User: The target is the ribonuclease E inhibitor RraB from Flavobacteriaceae.

Target sequence: MKLIDKSTILEVFEDIRQKGEWDINRELLYGYFFLDENRQKLKTVGDNLKKNGYTFVDIFKAESEENEKAEMYYLHIEKVEIHSVDSLFERNIEFYKVAEKFGINSYDGFDIGDV

Starting minibinder: GPSAAEIGKPLMVQVIERGDRVVFFYKLRMPDGVTLIRRDQVPLEDVDEELEELLEEMVDAVRHFVPEVSEENLERFRQLAREHVAELLARRAQ

In silico complex, binder last:
């Protein structure tokens, strides 16, 4: 598994700063994505995270090839947060561990948007 | 690292309605194997007329972050985005 490193997070932060629409140092809407073939496991993760202030957005079908395995699904959750490069890196480590704890195929990363 | 076919492959495209906007989420597989997820949006009332321009902007972003992406994967990305928008609009019309 290749973890998202701090240099990648920094590039994302600098892209946001260059666009000039948002202040990376304020509250932004962070999205997080988990991938698994079992929708019930994803729902369980989502329900668990709702207790910690995350909002459930959706469980939706991943795009697949005809010669691939069983269908895969994404869990999409969100939270309004303030992050530095360091704190978002630690959040990603936390979610890699959540994926391991619940037997989820993978934690696929984050996005950043306006509130 | 990822194969040439996997670089820039559109394995995740999500299109949702949020308030008065249509929001796109999509995954990029970087050459070093890291995934990056990006987000773009357009006003819902404009989506039919502005979709192709927004797709061009999103494709430009994909090329910027994943210069090795194939034209086949870019065209598949465009098609998936169009399909998901069409599905969203069809559900609204119900």
């Amino acid at each position: 598994m290749k973890l998202i490193d701090k240099s990648t997070i920094l590039e994302v932060f600098e892209d946001i700063r260059q666009k000039g629409e948002w202040d990376i140092n304020r509250e932004l809407l962070y999205g997080y994505f988990f991938l698994d073939e079992n929708r019930q496991k994803l729902k369980t993760v989502g329900d668990n995270l709702k207790k910690n202030g995350y909002t459930f957005v959706d469980i939706f079908k991943a795009e697949s090839e005809e010669n691939e395995k069983a269908e895969m699904y994404y869990l999409h959750i969100e939270k309004v947060e303030i992050h530095s490069v360091d704190s978002l890196f630690e959040r990603n480590i936390e979610f890699y561990k959540v994926a391991e704890k619940f037997g989820i195929n993978s934690y696929d990363g984050f996005d950043i948007g306006d509130v | 690292g990822p194969s040439a076919a996997e670089i820039g492959k559109p394995l995740m495209v999500q299109v949702i309605e949020r308030g008065d906007r249509v929001v796109f989420f999509y995954k990029l597989r970087m050459p070093d194997g890291v995934t990056l997820i990006r987000r773009d949006q357009v006003p819902l009332e404009d989506v039919d007329e502005e979709l192709e321009e927004l797709l061009e902007e999103m494709v430009d972003a994909v090329r910027h972050f994943v210069p090795e992406v194939s034209e086949e994967n870019l065209e598949r990305f465009r098609q998936l985005a169009r399909e998901h928008v069409a599905e969203l609009l069809a559900r609204r019309a119900q």

Advisor: All structures and binding effects here are predictions; no binder has been made or tested.

User: What happens if the binder takes Met12 to Trp, Ile37 to Asn and Leu80 to His?

Advisor: Computed binding drops sharply. In the first strand, Met12 lies against the target's aromatic Phe33, Phe60 and Tyr74, whereas Trp only grazes target Glu63. Loop residue Asn37 keeps most of isoleucine's contacts, while His80, in the second helix, loses target Glu63. Leaving the aromatic patch may matter, but no mutation is isolated.

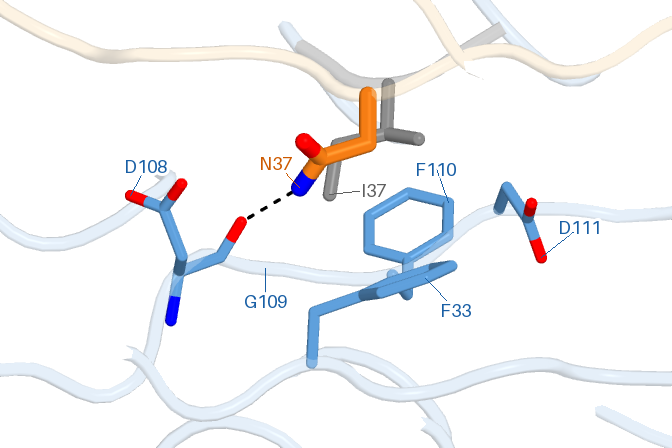
Binder Ile37 to Asn near target Phe33 and Asp108 through Asp111, with the old side chain gray, the new orange and target residues blue. Each close-up shows one of several predicted models, with close polar atoms joined by dashes; the text follows the consensus of the predictions, so the two can differ.

User: What about Arg18 to Trp, Gly33 to Ala and Arg38 to Tyr?

Advisor: These are predicted to impair binding severely, and the binder cannot be placed reliably. The arginines, in the first and third strands, originally form salt bridges with target Glu78 and Asp15, which neutral rings cannot replace. Loop residue Gly33 only skims target Lys2.

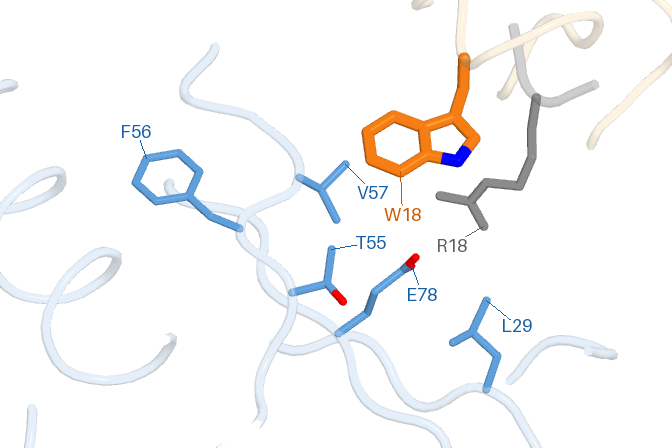
Binder Arg18 to Trp, with target Leu29, Val57 and Glu78.

User: And Gln14 to Arg, Phe25 to Tyr and Arg39 to Trp?

Advisor: Computed binding falls steeply. First-strand Gln14 hydrogen-bonds to target His76; Arg pairs with target Asp58 instead. Second-strand Tyr25 retains phenylalanine's contacts with target Phe33, His76 and Asp111, and third-strand Trp39 spreads further along the target's C-terminus. Losing His76 at position 14 is one possible cause.

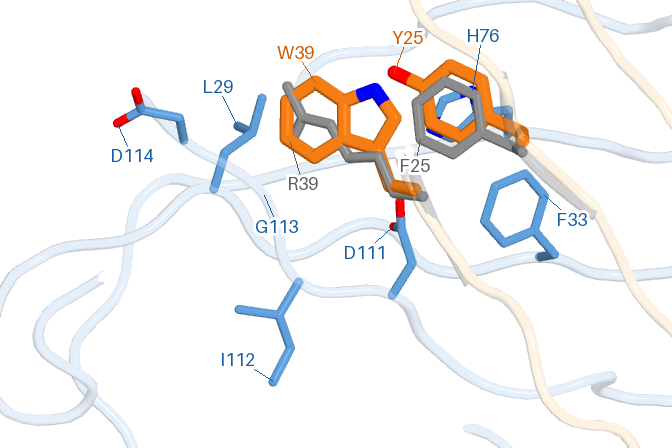
Binder Arg39 to Trp and Phe25 to Tyr, with target Phe33, His76 and Asp111 through Asp114.

User: How do Val13 to Ala, Ile37 to Glu and Phe65 to Asn fare?

Advisor: Computed binding goes far down, leaving no trustworthy binding arrangement. Ile37 normally rests on target Phe33 and Gly109 through Asp111, so Glu could bring charge into a partly hydrophobic, already acidic site. Binder Val13 in the first strand and Phe65 in the first helix also lose hydrophobic bulk.

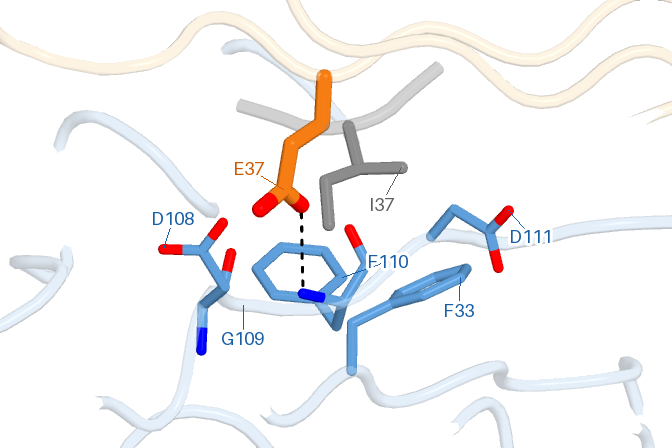
Binder Ile37 to Glu, with target Phe33 and Asp108 through Asp111.

User: What does Thr35 to Pro do?

Advisor: It is predicted to improve binding. This loop residue trades a hydrogen bond to the backbone of target Asp108 for nonpolar contact with target Ile4, and binder Arg39 gains a salt bridge to target Asp111. Proline may also stiffen the loop helpfully. This design becomes the parent sequence.

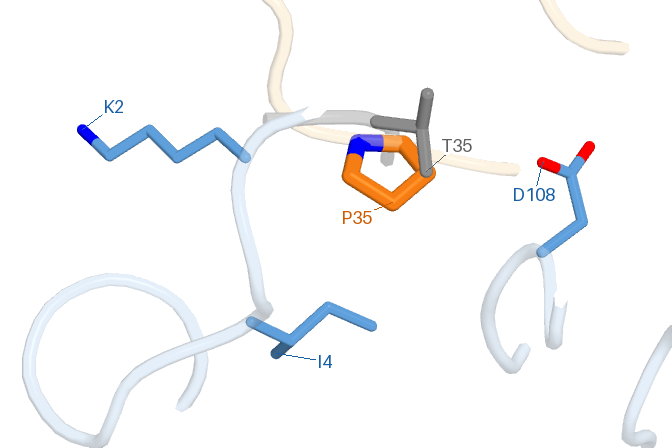
Binder Thr35 to Pro, with target Lys2, Ile4 and Asp108.

User: From there, what about Val13 to Leu, Gln14 to Phe and Leu36 to Phe?

Advisor: There is a large fall in computed binding. Phe14 still meets target Phe60 but loses His76, Leu13 loosens from target Glu63, and loop residue 36 gives up its faint touch on target Val12. Binder Leu11 also loses its backbone hydrogen bond to Glu63, suggesting a less well seated first strand.

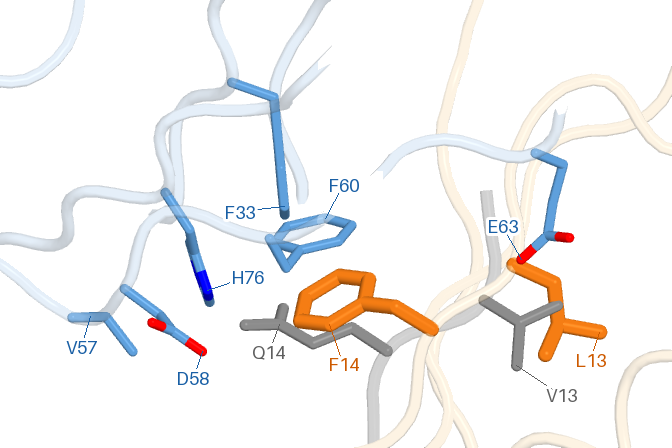
Binder Gln14 to Phe and Val13 to Leu, with target Phe60, Glu63 and His76.

User: And Met12 to Trp, Arg39 to Ser and His84 to Arg?

Advisor: Together they are predicted to impair binding greatly. This time Trp12 stays on the aromatic patch and hydrogen-bonds to target Tyr74. However, Ser39 reduces the salt bridge with target Asp111 to a hydrogen bond, and Arg84, in the second helix, loses histidine's bond to target Glu63. Those losses may contribute.

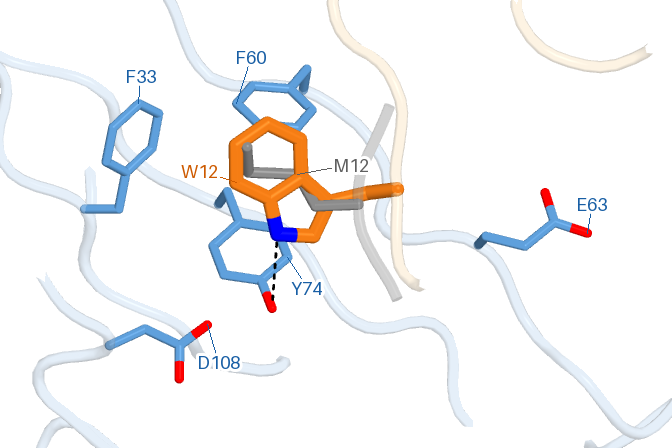
Binder Met12 to Trp, with target Phe33, Phe60 and Tyr74.

User: What follows from Lys27 to Arg, Met30 to Arg and Ala61 to Glu?

Advisor: Computed binding goes up, making this the new parent sequence. Second-strand Arg27 keeps lysine's salt bridge to target Asp108 and adds a hydrogen bond to Tyr74. Positions 30 and 61 previously make no lasting contact; now loop residue Arg30 brushes target Glu11, and first-helix Glu61 pairs with target Lys19, despite nearby Asp15. Binder Val13 also gains a backbone hydrogen bond with target Glu63. No single mutation can claim the gain.

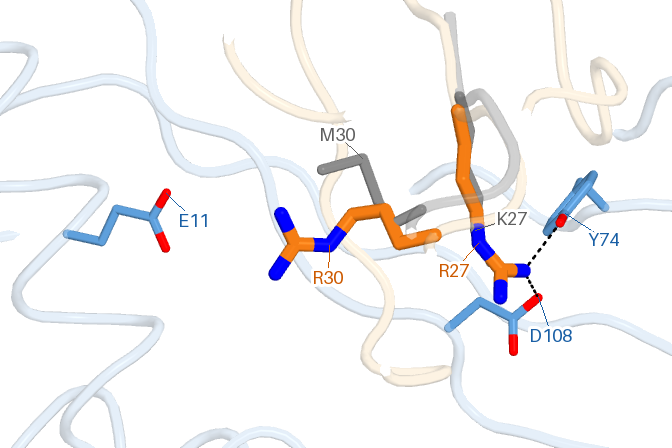
Binder Lys27 to Arg and Met30 to Arg, with target Glu11, Tyr74 and Asp108.

User: What about Phe65 to Tyr?

Advisor: Computed binding holds about level, so the parent sequence stays. Phenylalanine leans on target Glu11 and tyrosine does not, suggesting that this contact contributes little.

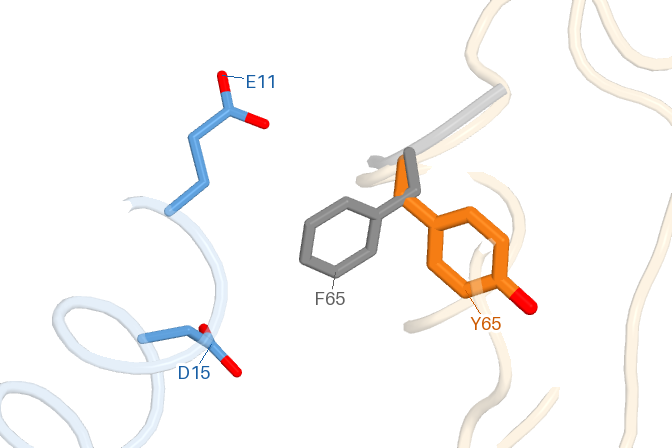
Binder Phe65 to Tyr, with target Glu11 and Asp15.

User: And Gln14 to Lys, Arg18 to Val and Arg29 to Pro?

Advisor: Down goes computed binding, by a wide margin. Lys14 keeps the hydrogen bond to target His76 and adds a salt bridge to Asp58, but Val18 cannot pair with target Glu78. Loop residue 29 loses its slight contact with target Glu65, and binder Val13 and Pro35 let go of target Glu63 and Ile4. The damage may therefore originate outside position 14.

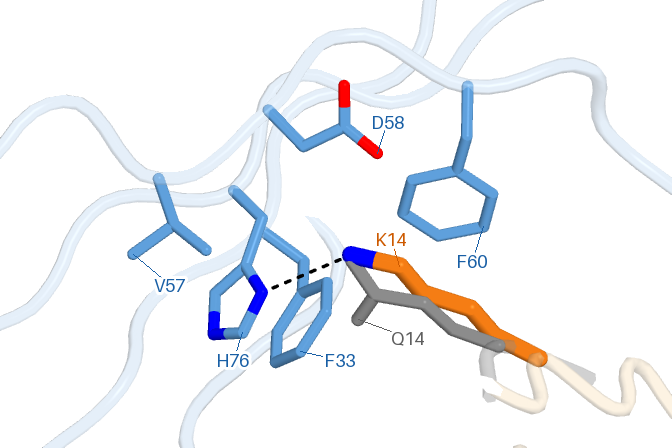
Binder Gln14 to Lys, with target Asp58, Phe60 and His76.

User: How about Leu11 to Ala, Arg18 to Phe and Phe65 to Val?

Advisor: The prediction is for greatly impaired binding. First-strand Ala11 preserves the backbone bond to target Glu63, while Val65 loses target Glu11. Phe18 exchanges the salt bridge with target Glu78 for contact with Val57, possibly a poor trade.

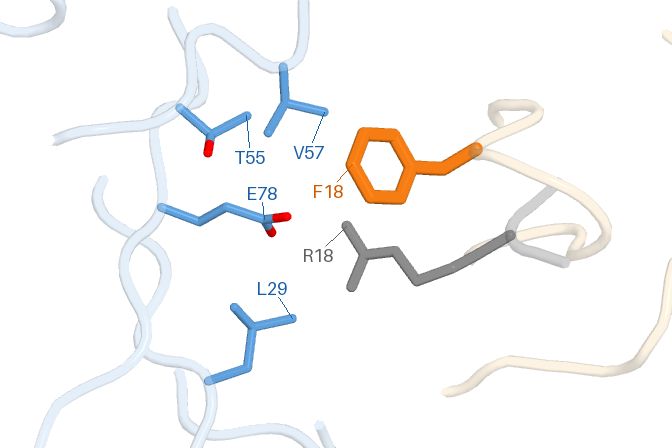
Binder Arg18 to Phe, with target Val57 and Glu78.

User: What does Arg27 to Gln do?

Advisor: Computed binding is essentially unchanged, and the mutation is not kept. Glutamine only grazes target Tyr74 and Asp108, so arginine's hydrogen bond and salt bridge appear dispensable. Arg27 alone probably does not explain the earlier gain.

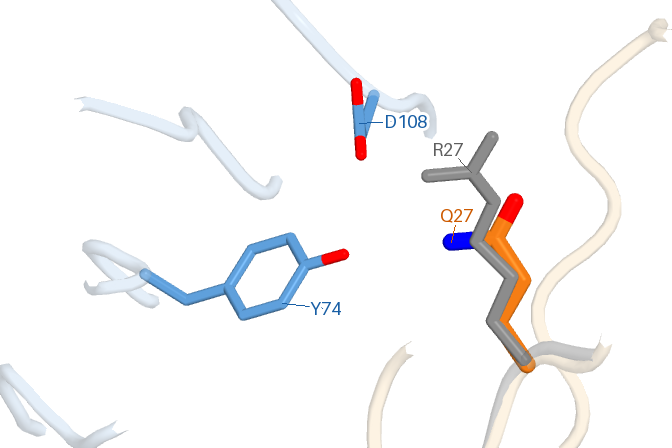
Binder Arg27 to Gln, with target Tyr74 and Asp108.

User: And Gln14 to Asp?

Advisor: This is predicted to impair binding. Aspartate still touches target Phe60 but loses His76, perhaps because it is too short, and puts negative charge near target Asp58. Binder Val13 and His84 also lose their hydrogen bonds with target Glu63.

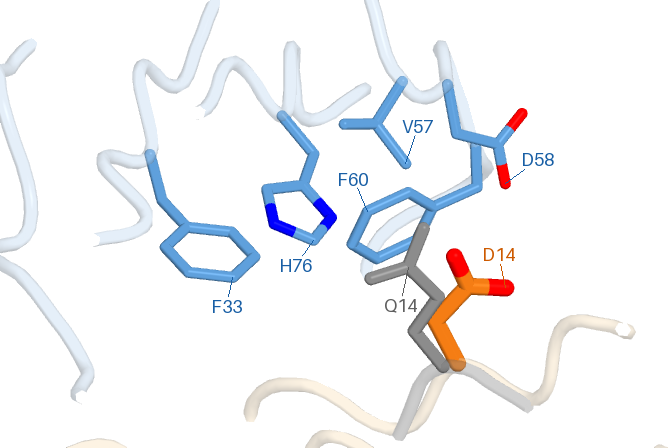
Binder Gln14 to Asp, with target Asp58, Phe60 and His76.

User: What about Leu11 to Ile, Arg18 to Tyr and Pro35 to Val?

Advisor: Computed binding declines heavily. Ile11 touches target Glu63 without the backbone bond, Tyr18 offers target Glu78 a hydrogen bond instead of a salt bridge, and Val35 hardly reaches target Ile4 and Asp108. Binder Met12 leaves the aromatic patch while Val13 moves onto it, suggesting that the strand shifts.

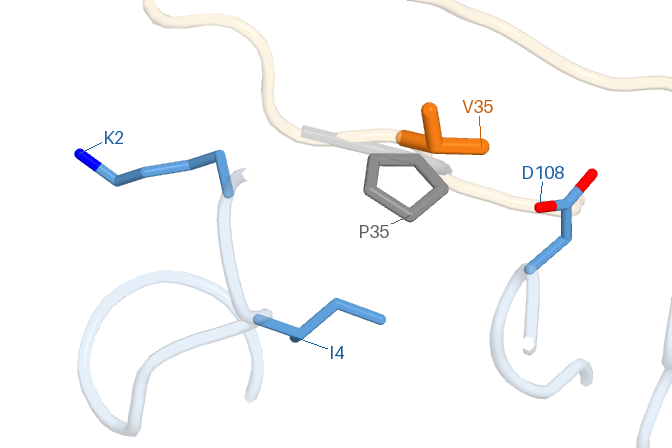
Binder Pro35 to Val, with target Lys2, Ile4 and Asp108.

User: What happens with Leu80 to Lys?

Advisor: Computed binding barely moves, so the parent sequence stands. Lysine keeps leucine's contact with target Glu63, adding a salt bridge to it and a hydrogen bond to the backbone of target Ser64. The cost of shedding water may offset these bonds.

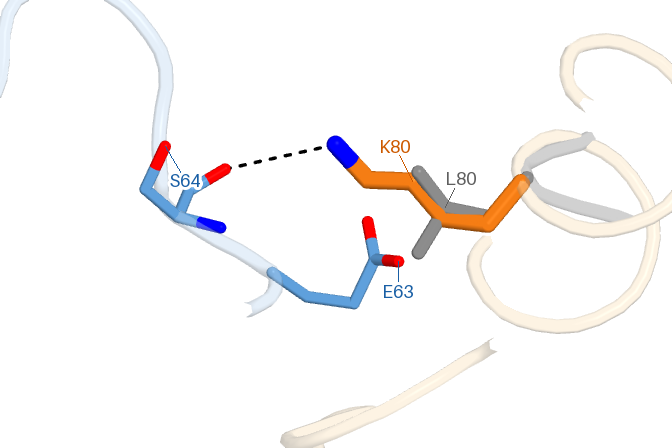
Binder Leu80 to Lys, with target Glu63 and Ser64.

User: And Gln14 to Glu?

Advisor: Binding is predicted to stay about the same, and Gln14 is retained. Glutamate matches glutamine's length and keeps both target Phe60 and the hydrogen bond to His76, despite nearby Asp58. Aspartate's problem therefore seems to be reach more than charge.

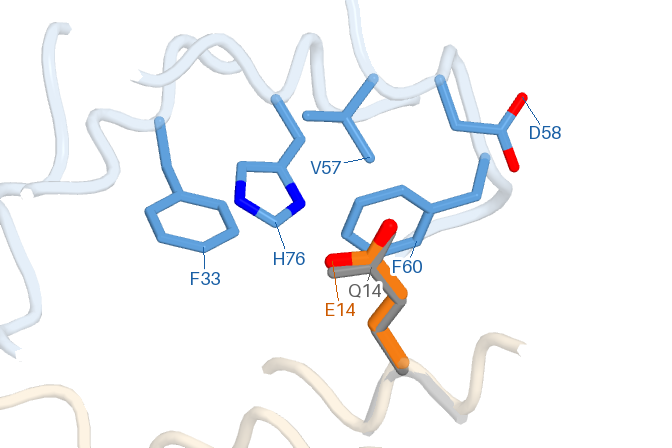
Binder Gln14 to Glu, with target Asp58, Phe60 and His76.

User: What about Glu6 to Ala, Met12 to Arg and Gly33 to Asp?

Advisor: Computed binding plunges, and the binder's position becomes uncertain. Ala6 removes a loop charge near like-charged target Glu65, and Asp33 replaces a flexible glycine beside target Lys2. Arg12 puts charge where methionine meets the aromatic patch, a plausible but unisolated cause.

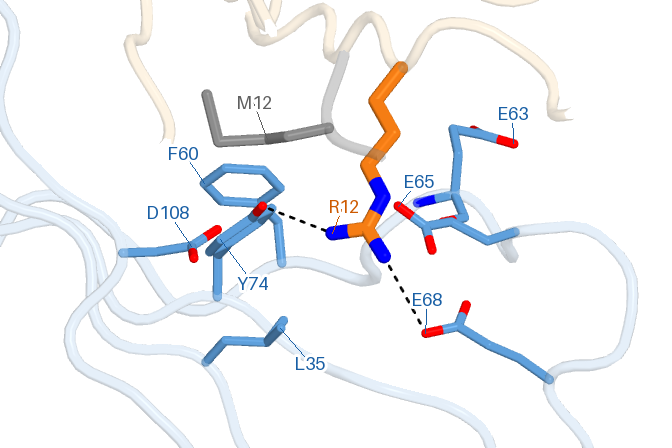
Binder Met12 to Arg, with target Phe60, Glu63, Tyr74 and Asp108.

User: Which design is best overall?

Advisor: The one carrying Thr35 to Pro, Lys27 to Arg, Met30 to Arg and Ala61 to Glu. Its computed binding is far above the starting design's, with a confidently modelled interface.

Final sequence: GPSAAEIGKPLMVQVIERGDRVVFFYRLRRPDGVPLIRRDQVPLEDVDEELEELLEEMVDEVRHFVPEVSEENLERFRQLAREHVAELLARRAQ

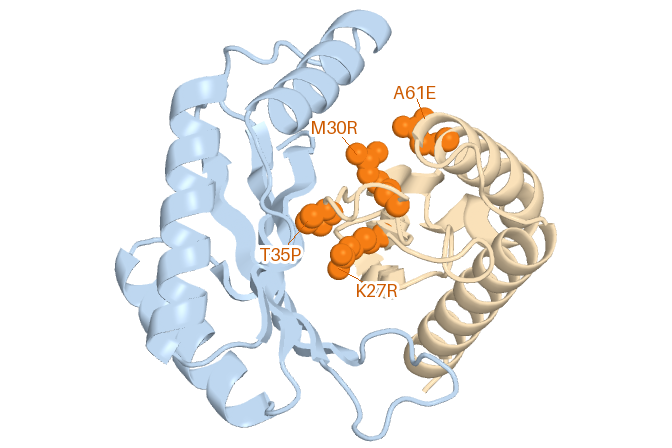
The final complex, with the target pale blue, the binder pale orange and side chains that differ from the start as orange spheres.

User: What does this target want from a binder?

Advisor: The predictions favor hydrophobic side chains at binder positions 12, 25 and 37, around target Phe33, with Met12 also covering Phe60 and Tyr74. They favor proline at 35 beside target Ile4, and a polar residue at 14 long enough to reach target His76, such as Gln or Glu.

Around this core, the best model hydrogen-bonds to target Glu63 through binder Leu11, Val13 and His84. Binder Arg18, Arg38 and Arg39 pair with target Glu78, Asp15 and Asp111, and binder Glu61 with target Lys19. Position 27 tolerates Gln, 65 tolerates Tyr and 80 tolerates Lys, so an extra salt bridge need not help.

The predictions argue against Asp at 14. More tentatively, since these mutations only appear in combinations, they argue against charge at 12 or 37, replacing Arg18, and changes that unseat the first strand.